Designing a minibinder against a DUF1841 family protein

A phenylalanine in a loop is the landmark of this site, offering a binder both an aromatic ring and backbone groups for hydrogen bonding. It belongs to a DUF1841 family protein from Gammaproteobacteria, and the sequence here may be just one domain of that protein.

Target sequence: MSSADEHDDDTFTENTLVQAIENQLESGEPAFAQAVLNKLTLVGHDREESVQMMAMVLAHEVDAMLREDRPFDAENYERLLRALPTLPDEA

Starting binder, 65 residues: SPEEESARLLAAIVEQFKIEIGLDYREMIAEGEDPGRIRRVHERQFALIRRLDRLLAVQREIARQ

The two are predicted to dock like this:
Amino acid sequence: MSSADEHDDDTFTENTLVQAIENQLESGEPAFAQAVLNKLTLVGHDREESVQMMAMVLAHEVDAMLREDRPFDAENYERLLRALPTLPDEA
Amino acid sequence: SPEEESARLLAAIVEQFKIEIGLDYREMIAEGEDPGRIRRVHERQFALIRRLDRLLAVQREIARQ
Repeated sequence: MSSADEHDDDTFTENTLVQAIENQLESGEPAFAQAVLNKLTLVGHDREESVQMMAMVLAHEVDAMLREDRPFDAENYERLLRALPTLPDEA
Repeated sequence: SPEEESARLLAAIVEQFKIEIGLDYREMIAEGEDPGRIRRVHERQFALIRRLDRLLAVQREIARQ
């Protein structure tokens, strides 16, 4: 049994994170989310791929917040989103 | 303010997480899943919600200062 799901107990589901990105885009808040999506599509990523990359950045910040027991850092979230398609790497 | 933006973003994320868990919980009940399994699947998610609610409360307190 290769139960990958048991290793995700402390993290959000991928669907939750993708939907959070979709909610940000739909609401227009934060405004920088749409700007990042526009950039990614202009440089050749389709929308689904772009949203998934943005969700990975959100996951990175949420995971760091939980691991370090600190408040959500919207400025770091923006910085990492604007660095896409370069994904965050903790190493 | 940056602190208010951070609080709003986290609050929206936490709300989405609660919605997803609630939908999954109701779906498992409707499908007749084993009660013990339903509890185990959601136990860790509810603990995560409590942590997230605590962090959000701290973040809102910072934003008020």

All the structures and binding outcomes below come from computer prediction, and none is measured.

That phenylalanine is target F72. At the start, S6, L9, L10 and I13 on the binder's first helix gather around it, joined by Q59 from the second helix. Binder F17, L48 and L52 meet another ring, target F12, while binder arginines pair with target D9, E29 and D69. Each round is compared with the working design, meaning the best variant so far, and every replacement is in the binder.

Round 1. L9W leaves the design a far weaker binder in the prediction. The leucine, on the first helix, rests against target P30 and F72. Tryptophan reaches target F32, A74 and Y77 as well, but binder S6 loses its hydrogen bonds to the target backbone and binder I13 comes off F72. The large ring probably wedges its neighbours away, so the added contact is a poor trade. L9 stays.

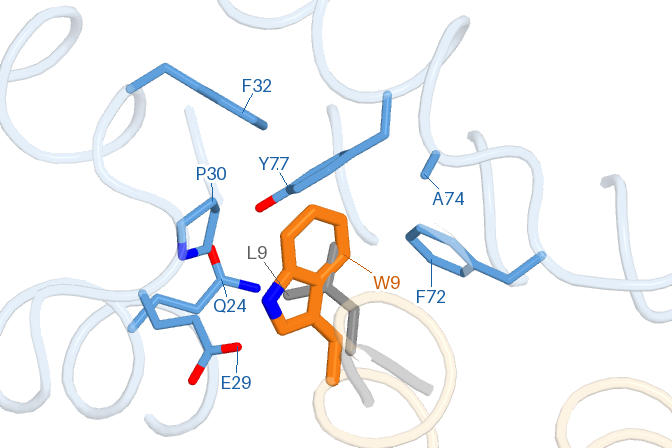
L9W among target P30, F32, F72, A74 and Y77, with the old side chain in gray, the new one in orange and target residues in blue. In every panel, a dashed line is a polar contact in that particular model; some don't hold up in repeat predictions, and the text doesn't count them.

Round 2. The predicted outcome of L9H is a greatly destabilized complex. Where leucine sits against target P30 and F72, the histidine variant cannot be placed reliably, so there are no new contacts to read. A plausible reason is that a rigid, polar ring suits this greasy spot poorly. The starting sequence remains the working design.

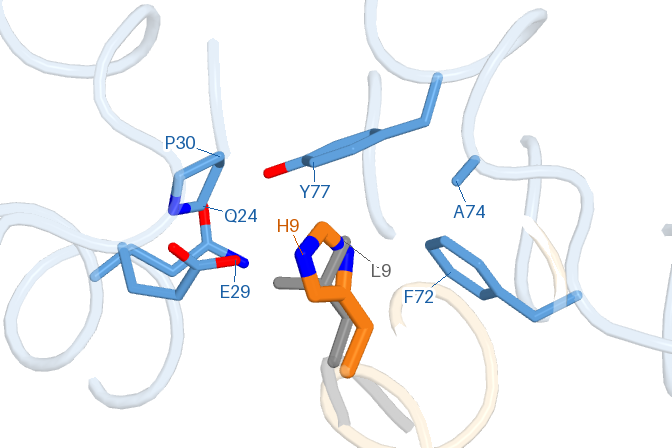
L9H with target Q24, E29, P30, F72, A74 and Y77.

Round 3. As far as predicted binding goes, L52M is detrimental. On the second helix, leucine touches target F12 and L66. Methionine trades both for target M65, and binder I13 also loses F12. The branched leucine seems to fill this space better than a flexible, unbranched chain does, and it is kept.

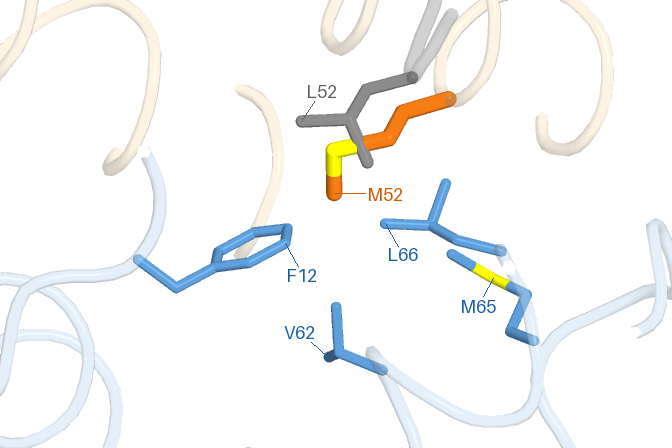
L52M beside target F12, V62, M65 and L66.

Round 4. Q59G makes the design a far stronger predicted binder. The glutamine, late in the second helix, lies against target P71 and F72 and hydrogen bonds to the F72 backbone. Glycine only grazes P71, but binder V58 now meets that proline and binder L55 gains target L66. Removing the side chain may let the helix settle more snugly, which would outweigh the lost hydrogen bond. Q59G enters the working design.

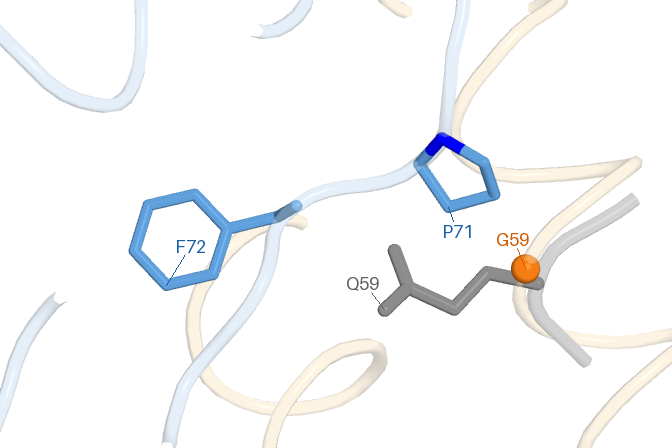
Q59G next to target P71 and F72.

Round 5. Together, S6M, Q45I and L55I are predicted to destabilize the complex severely, and no dependable bound arrangement emerges. In the working design, S6 hydrogen bonds to the backbone of target F72 and A74, L55 lies across target M65, L66, D69 and R70, and Q45 has no consistent partner. Methionine lacks serine's hydroxyl, and isoleucine branches closer to the backbone than leucine. Either could matter, but the blame cannot be divided, and all three replacements are dropped.

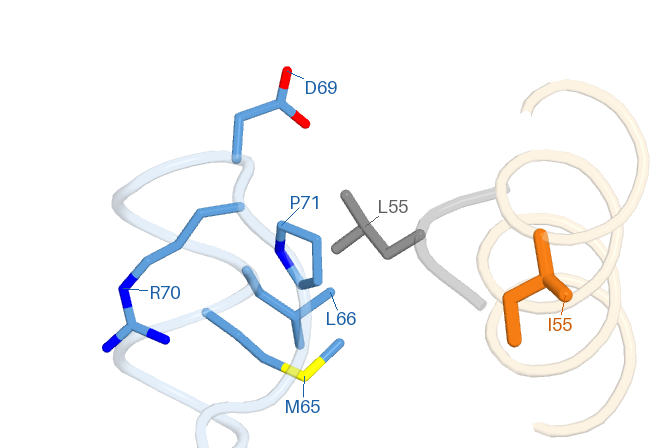
L55I, with the variant overlaid on the earlier design's pose, near target M65, L66, D69, R70 and P71.

Round 6. For binding the target, Q16L is computed to be highly detrimental. This first-helix glutamine touches target Q19 and hydrogen bonds to target N23. With leucine, the binder's position becomes uncertain. The likely lesson is that this polar stretch of target helix prefers an amide to a hydrocarbon, so Q16 stays.

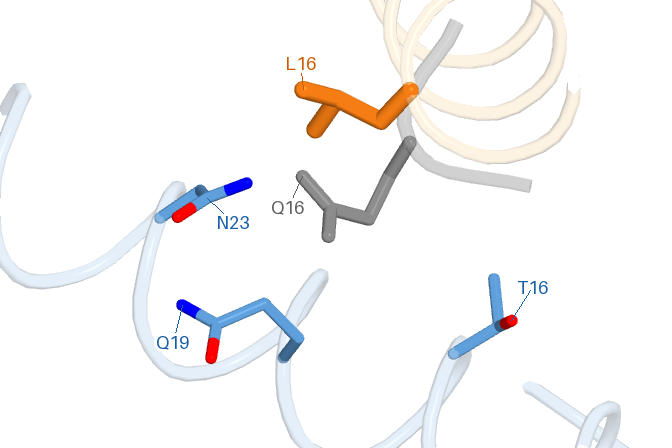
Q16L, superimposed on the earlier design's pose, with target T16, Q19 and N23.

Round 7. E20Q yields what is expected to be a stronger binder. The first-helix glutamate hydrogen bonds to target T16, whereas glutamine lies along target N15, T16 and Q19. Binder F17 gains target L17, and binder Q16 shifts to rest against target A20 and N23, giving up Q19 and its hydrogen bond to N23. Shedding a negative charge may help against such an acidic target. E20Q is carried forward with Q59G.

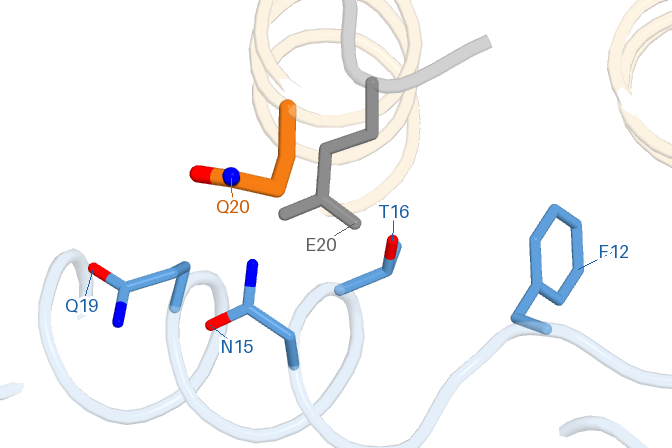
E20Q alongside target F12, N15, T16 and Q19.

Round 8. The modelled outcome of R8L is a complex of about the same stability. The first-helix arginine forms a salt bridge with target E29, and leucine finds no lasting contact in its place. That bridge apparently adds little, as is common for charge pairs open to water. The working design keeps R8.

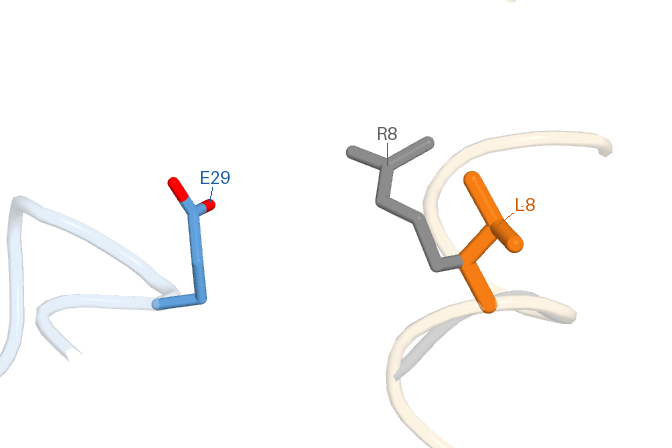
R8L and target E29.

Round 9. In terms of predicted binding, V58E is neutral. Valine, near the end of the second helix, leans on target P71, while glutamate just brushes it. This contact seems peripheral enough to loosen without a clear cost. The replacement is not adopted.

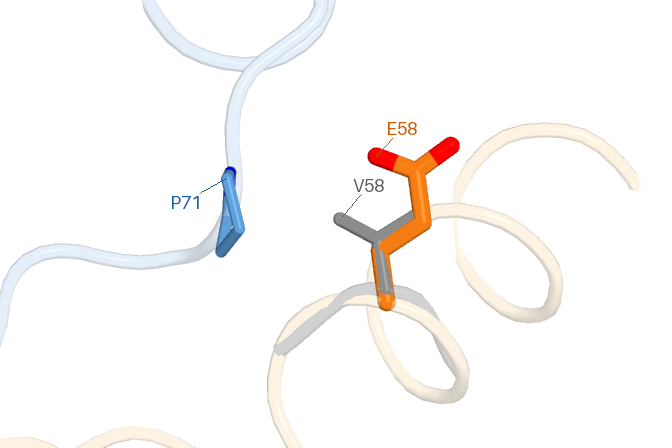
V58E beside target P71.

Round 10. L10F leaves an about equally good binder by prediction. Both side chains reach from the first helix to target M65 and F72. Binder L9 gains target Y77, while S6 loses its hydrogen bond to the F72 backbone, and binder P2 and E5 lose target E75 and A74 respectively. There appears to be room for a ring, with no net benefit, so L10 stays.

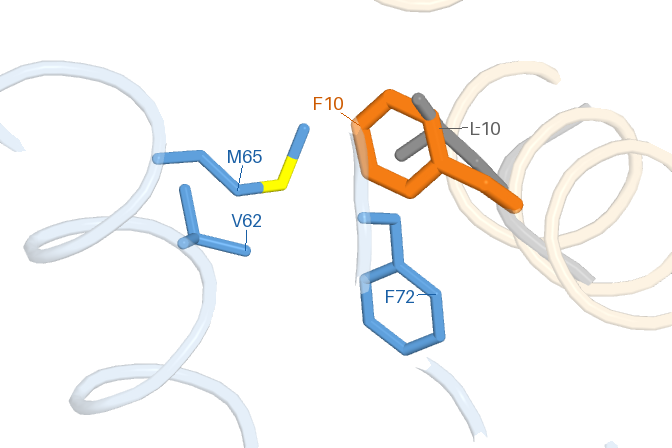
L10F with target V62, M65 and F72.

Round 11. L9V is predicted to leave the stability of the complex essentially unchanged. Valine keeps leucine's contacts with target P30 and F72. Set beside tryptophan and histidine, this suggests that the position wants a modest aliphatic side chain, with some freedom in its length. The working design retains leucine.

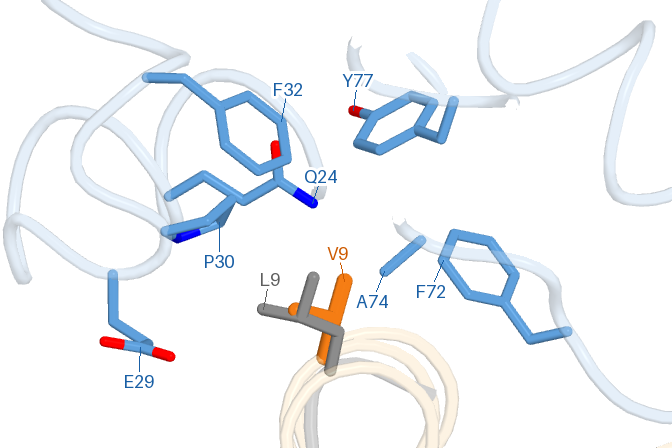
L9V among target E29, P30, F32, F72, A74 and Y77.

Round 12. As far as modelled binding goes, R51Q is neutral. Arginine and glutamine both touch target L66 from the second helix, so the contact probably depends on the carbon stem they share and has little need of the charge. R51 stays.

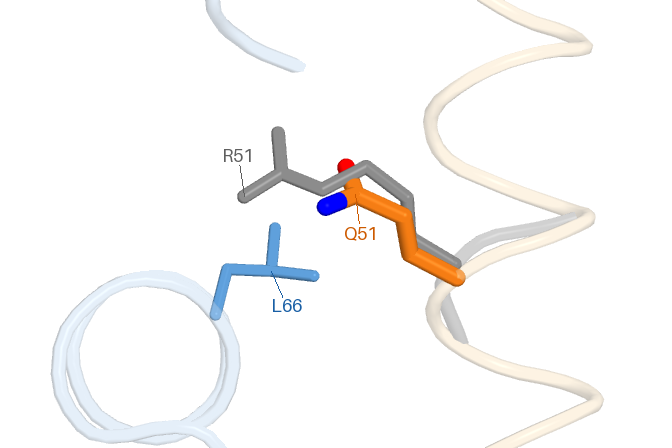
R51Q next to target L66.

Round 13. E33R gives a binder expected to be about as good as the working design. The position lies in the loop between the binder's helices, and neither residue holds a contact with the target. Elsewhere, the salt bridge from binder R44 to target D9 disappears with no evident penalty. The charge reversal is not kept.

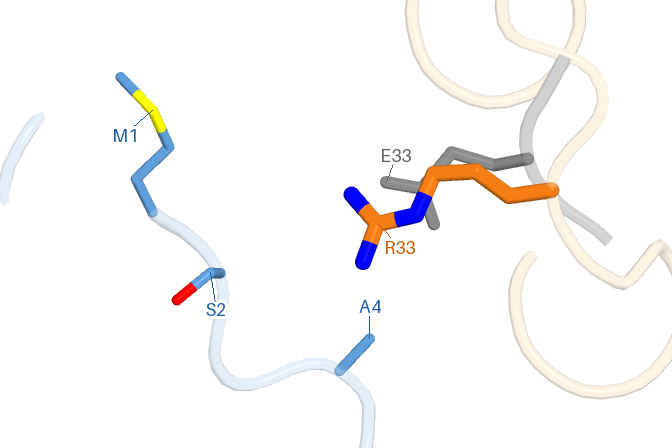
E33R with target M1, S2 and A4.

Round 14. The computed outcome of S6M, Q16S and L55V together is a much less stable complex, with no trustworthy placement of the binder. The set removes the hydroxyl that bonds to the backbone of target F72 and A74, shortens the side chain facing target A20 and N23, and trims the one covering target M65, D69 and R70. S6M is shared with round 5, but position 55 changes both times too, so neither is isolated. None is carried forward.

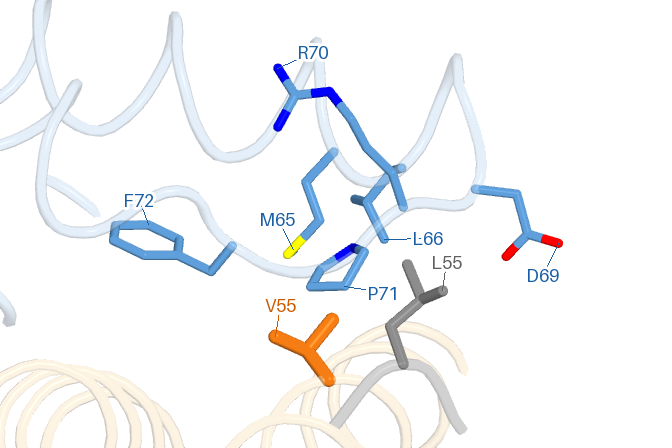
L55V near target M65, L66, D69, R70, P71 and F72.

Round 15. For predicted binding, the combination of R8K, L10V and I21V is strongly detrimental. All three lie on the first helix. Lysine does not keep the salt bridge to target E29, V10 holds target F72 but loses M65, and V21 no longer reaches target F12. Since round 8 gives up the same bridge harmlessly, thinner hydrophobic contact is the likelier cause, though no single replacement can be blamed. The working design stands.

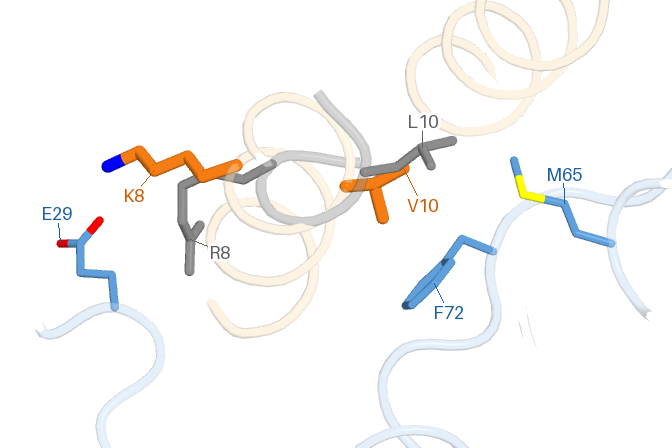
L10V and R8K with target E29, M65 and F72.

Round 16. E5L, I21A and F46L together leave the design a stronger predicted binder. Early in the first helix, glutamate touches only target A74, whereas leucine adds target E29 and P30. A21 still meets target F12, and position 46 on the second helix has no regular target contact before or after. Binder L9 gains target Y77, and Q16 moves toward target T16 and Q19. Swapping an acid near E29 for a nonpolar side chain is an appealing explanation, but the credit belongs to the set. All three join the working design.

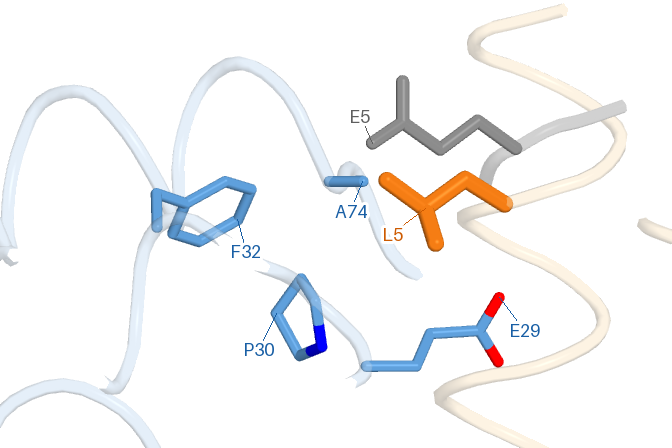
E5L beside target E29, P30, F32 and A74.

Round 17. The expected outcome of R40E is a complex about as stable as before. Neither side chain steadily engages the target from this second-helix position. Binder R37 and R44 lose salt bridges to target D8 and D5 respectively, while binder E27 and M28 pick up target H7, with E27 also nearing the like-charged target E6. The contacts along this acidic end of the target seem able to rearrange cheaply. R40 stays.

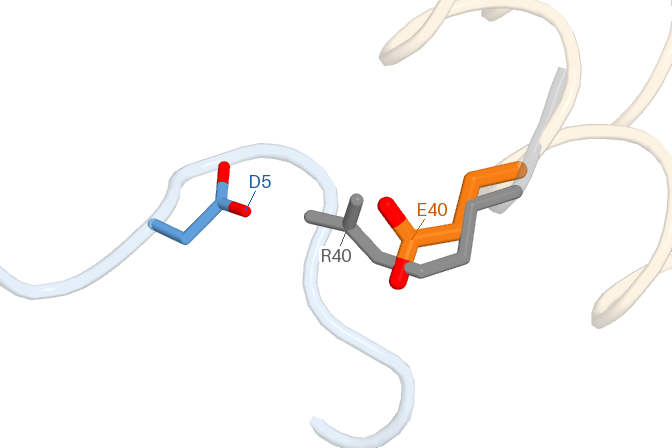
R40E and target D5.

The best design overall is the one from round 16, carrying E5L, E20Q, I21A, F46L and Q59G. It is predicted to bind far better than the start, and its interface is modelled with confidence.

Final sequence: SPEELSARLLAAIVEQFKIQAGLDYREMIAEGEDPGRIRRVHERQLALIRRLDRLLAVGREIARQ

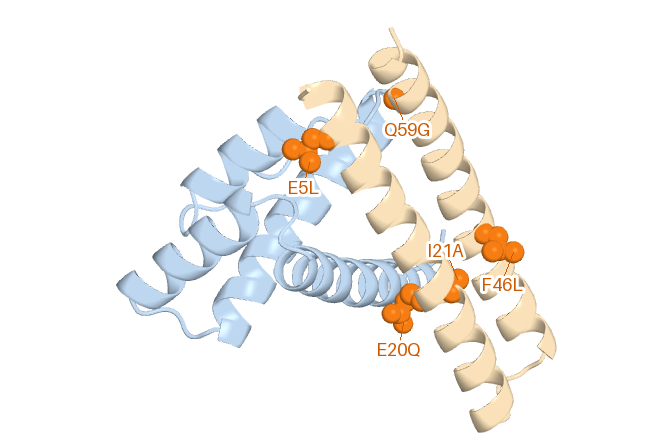
The whole final complex, with the target in pale blue, the binder in pale orange and the side chains that differ from the start as orange spheres.

So what does this target want? Around target F72, the predictions favor a close nonpolar fit from binder positions 9, 10 and 13. Position 9 takes leucine or valine, and tryptophan and histidine are best avoided there, while position 10 accepts leucine or phenylalanine. Serine at 6 hydrogen bonds to the target loop, and leucine at 55 covers target M65 and L66. Both are sensible to keep, although neither is tested alone. The same caveat applies to leucine at 5, and to the risk of shortening positions 10 and 21 to valine.

Across target F12 and L66, the favored design uses binder F17, L48 and L52, with leucine preferred over methionine at 52. Facing target T16, Q19 and N23, the predictions favor neutral amides: glutamine over leucine at 16, and over glutamate at 20. Beside target P71, they strongly favor glycine over glutamine at binder position 59, probably because it leaves room. Changing the charge at binder positions 8, 33, 40, 51 or 58 makes little predicted difference, so the fit of the central side chains deserves attention first.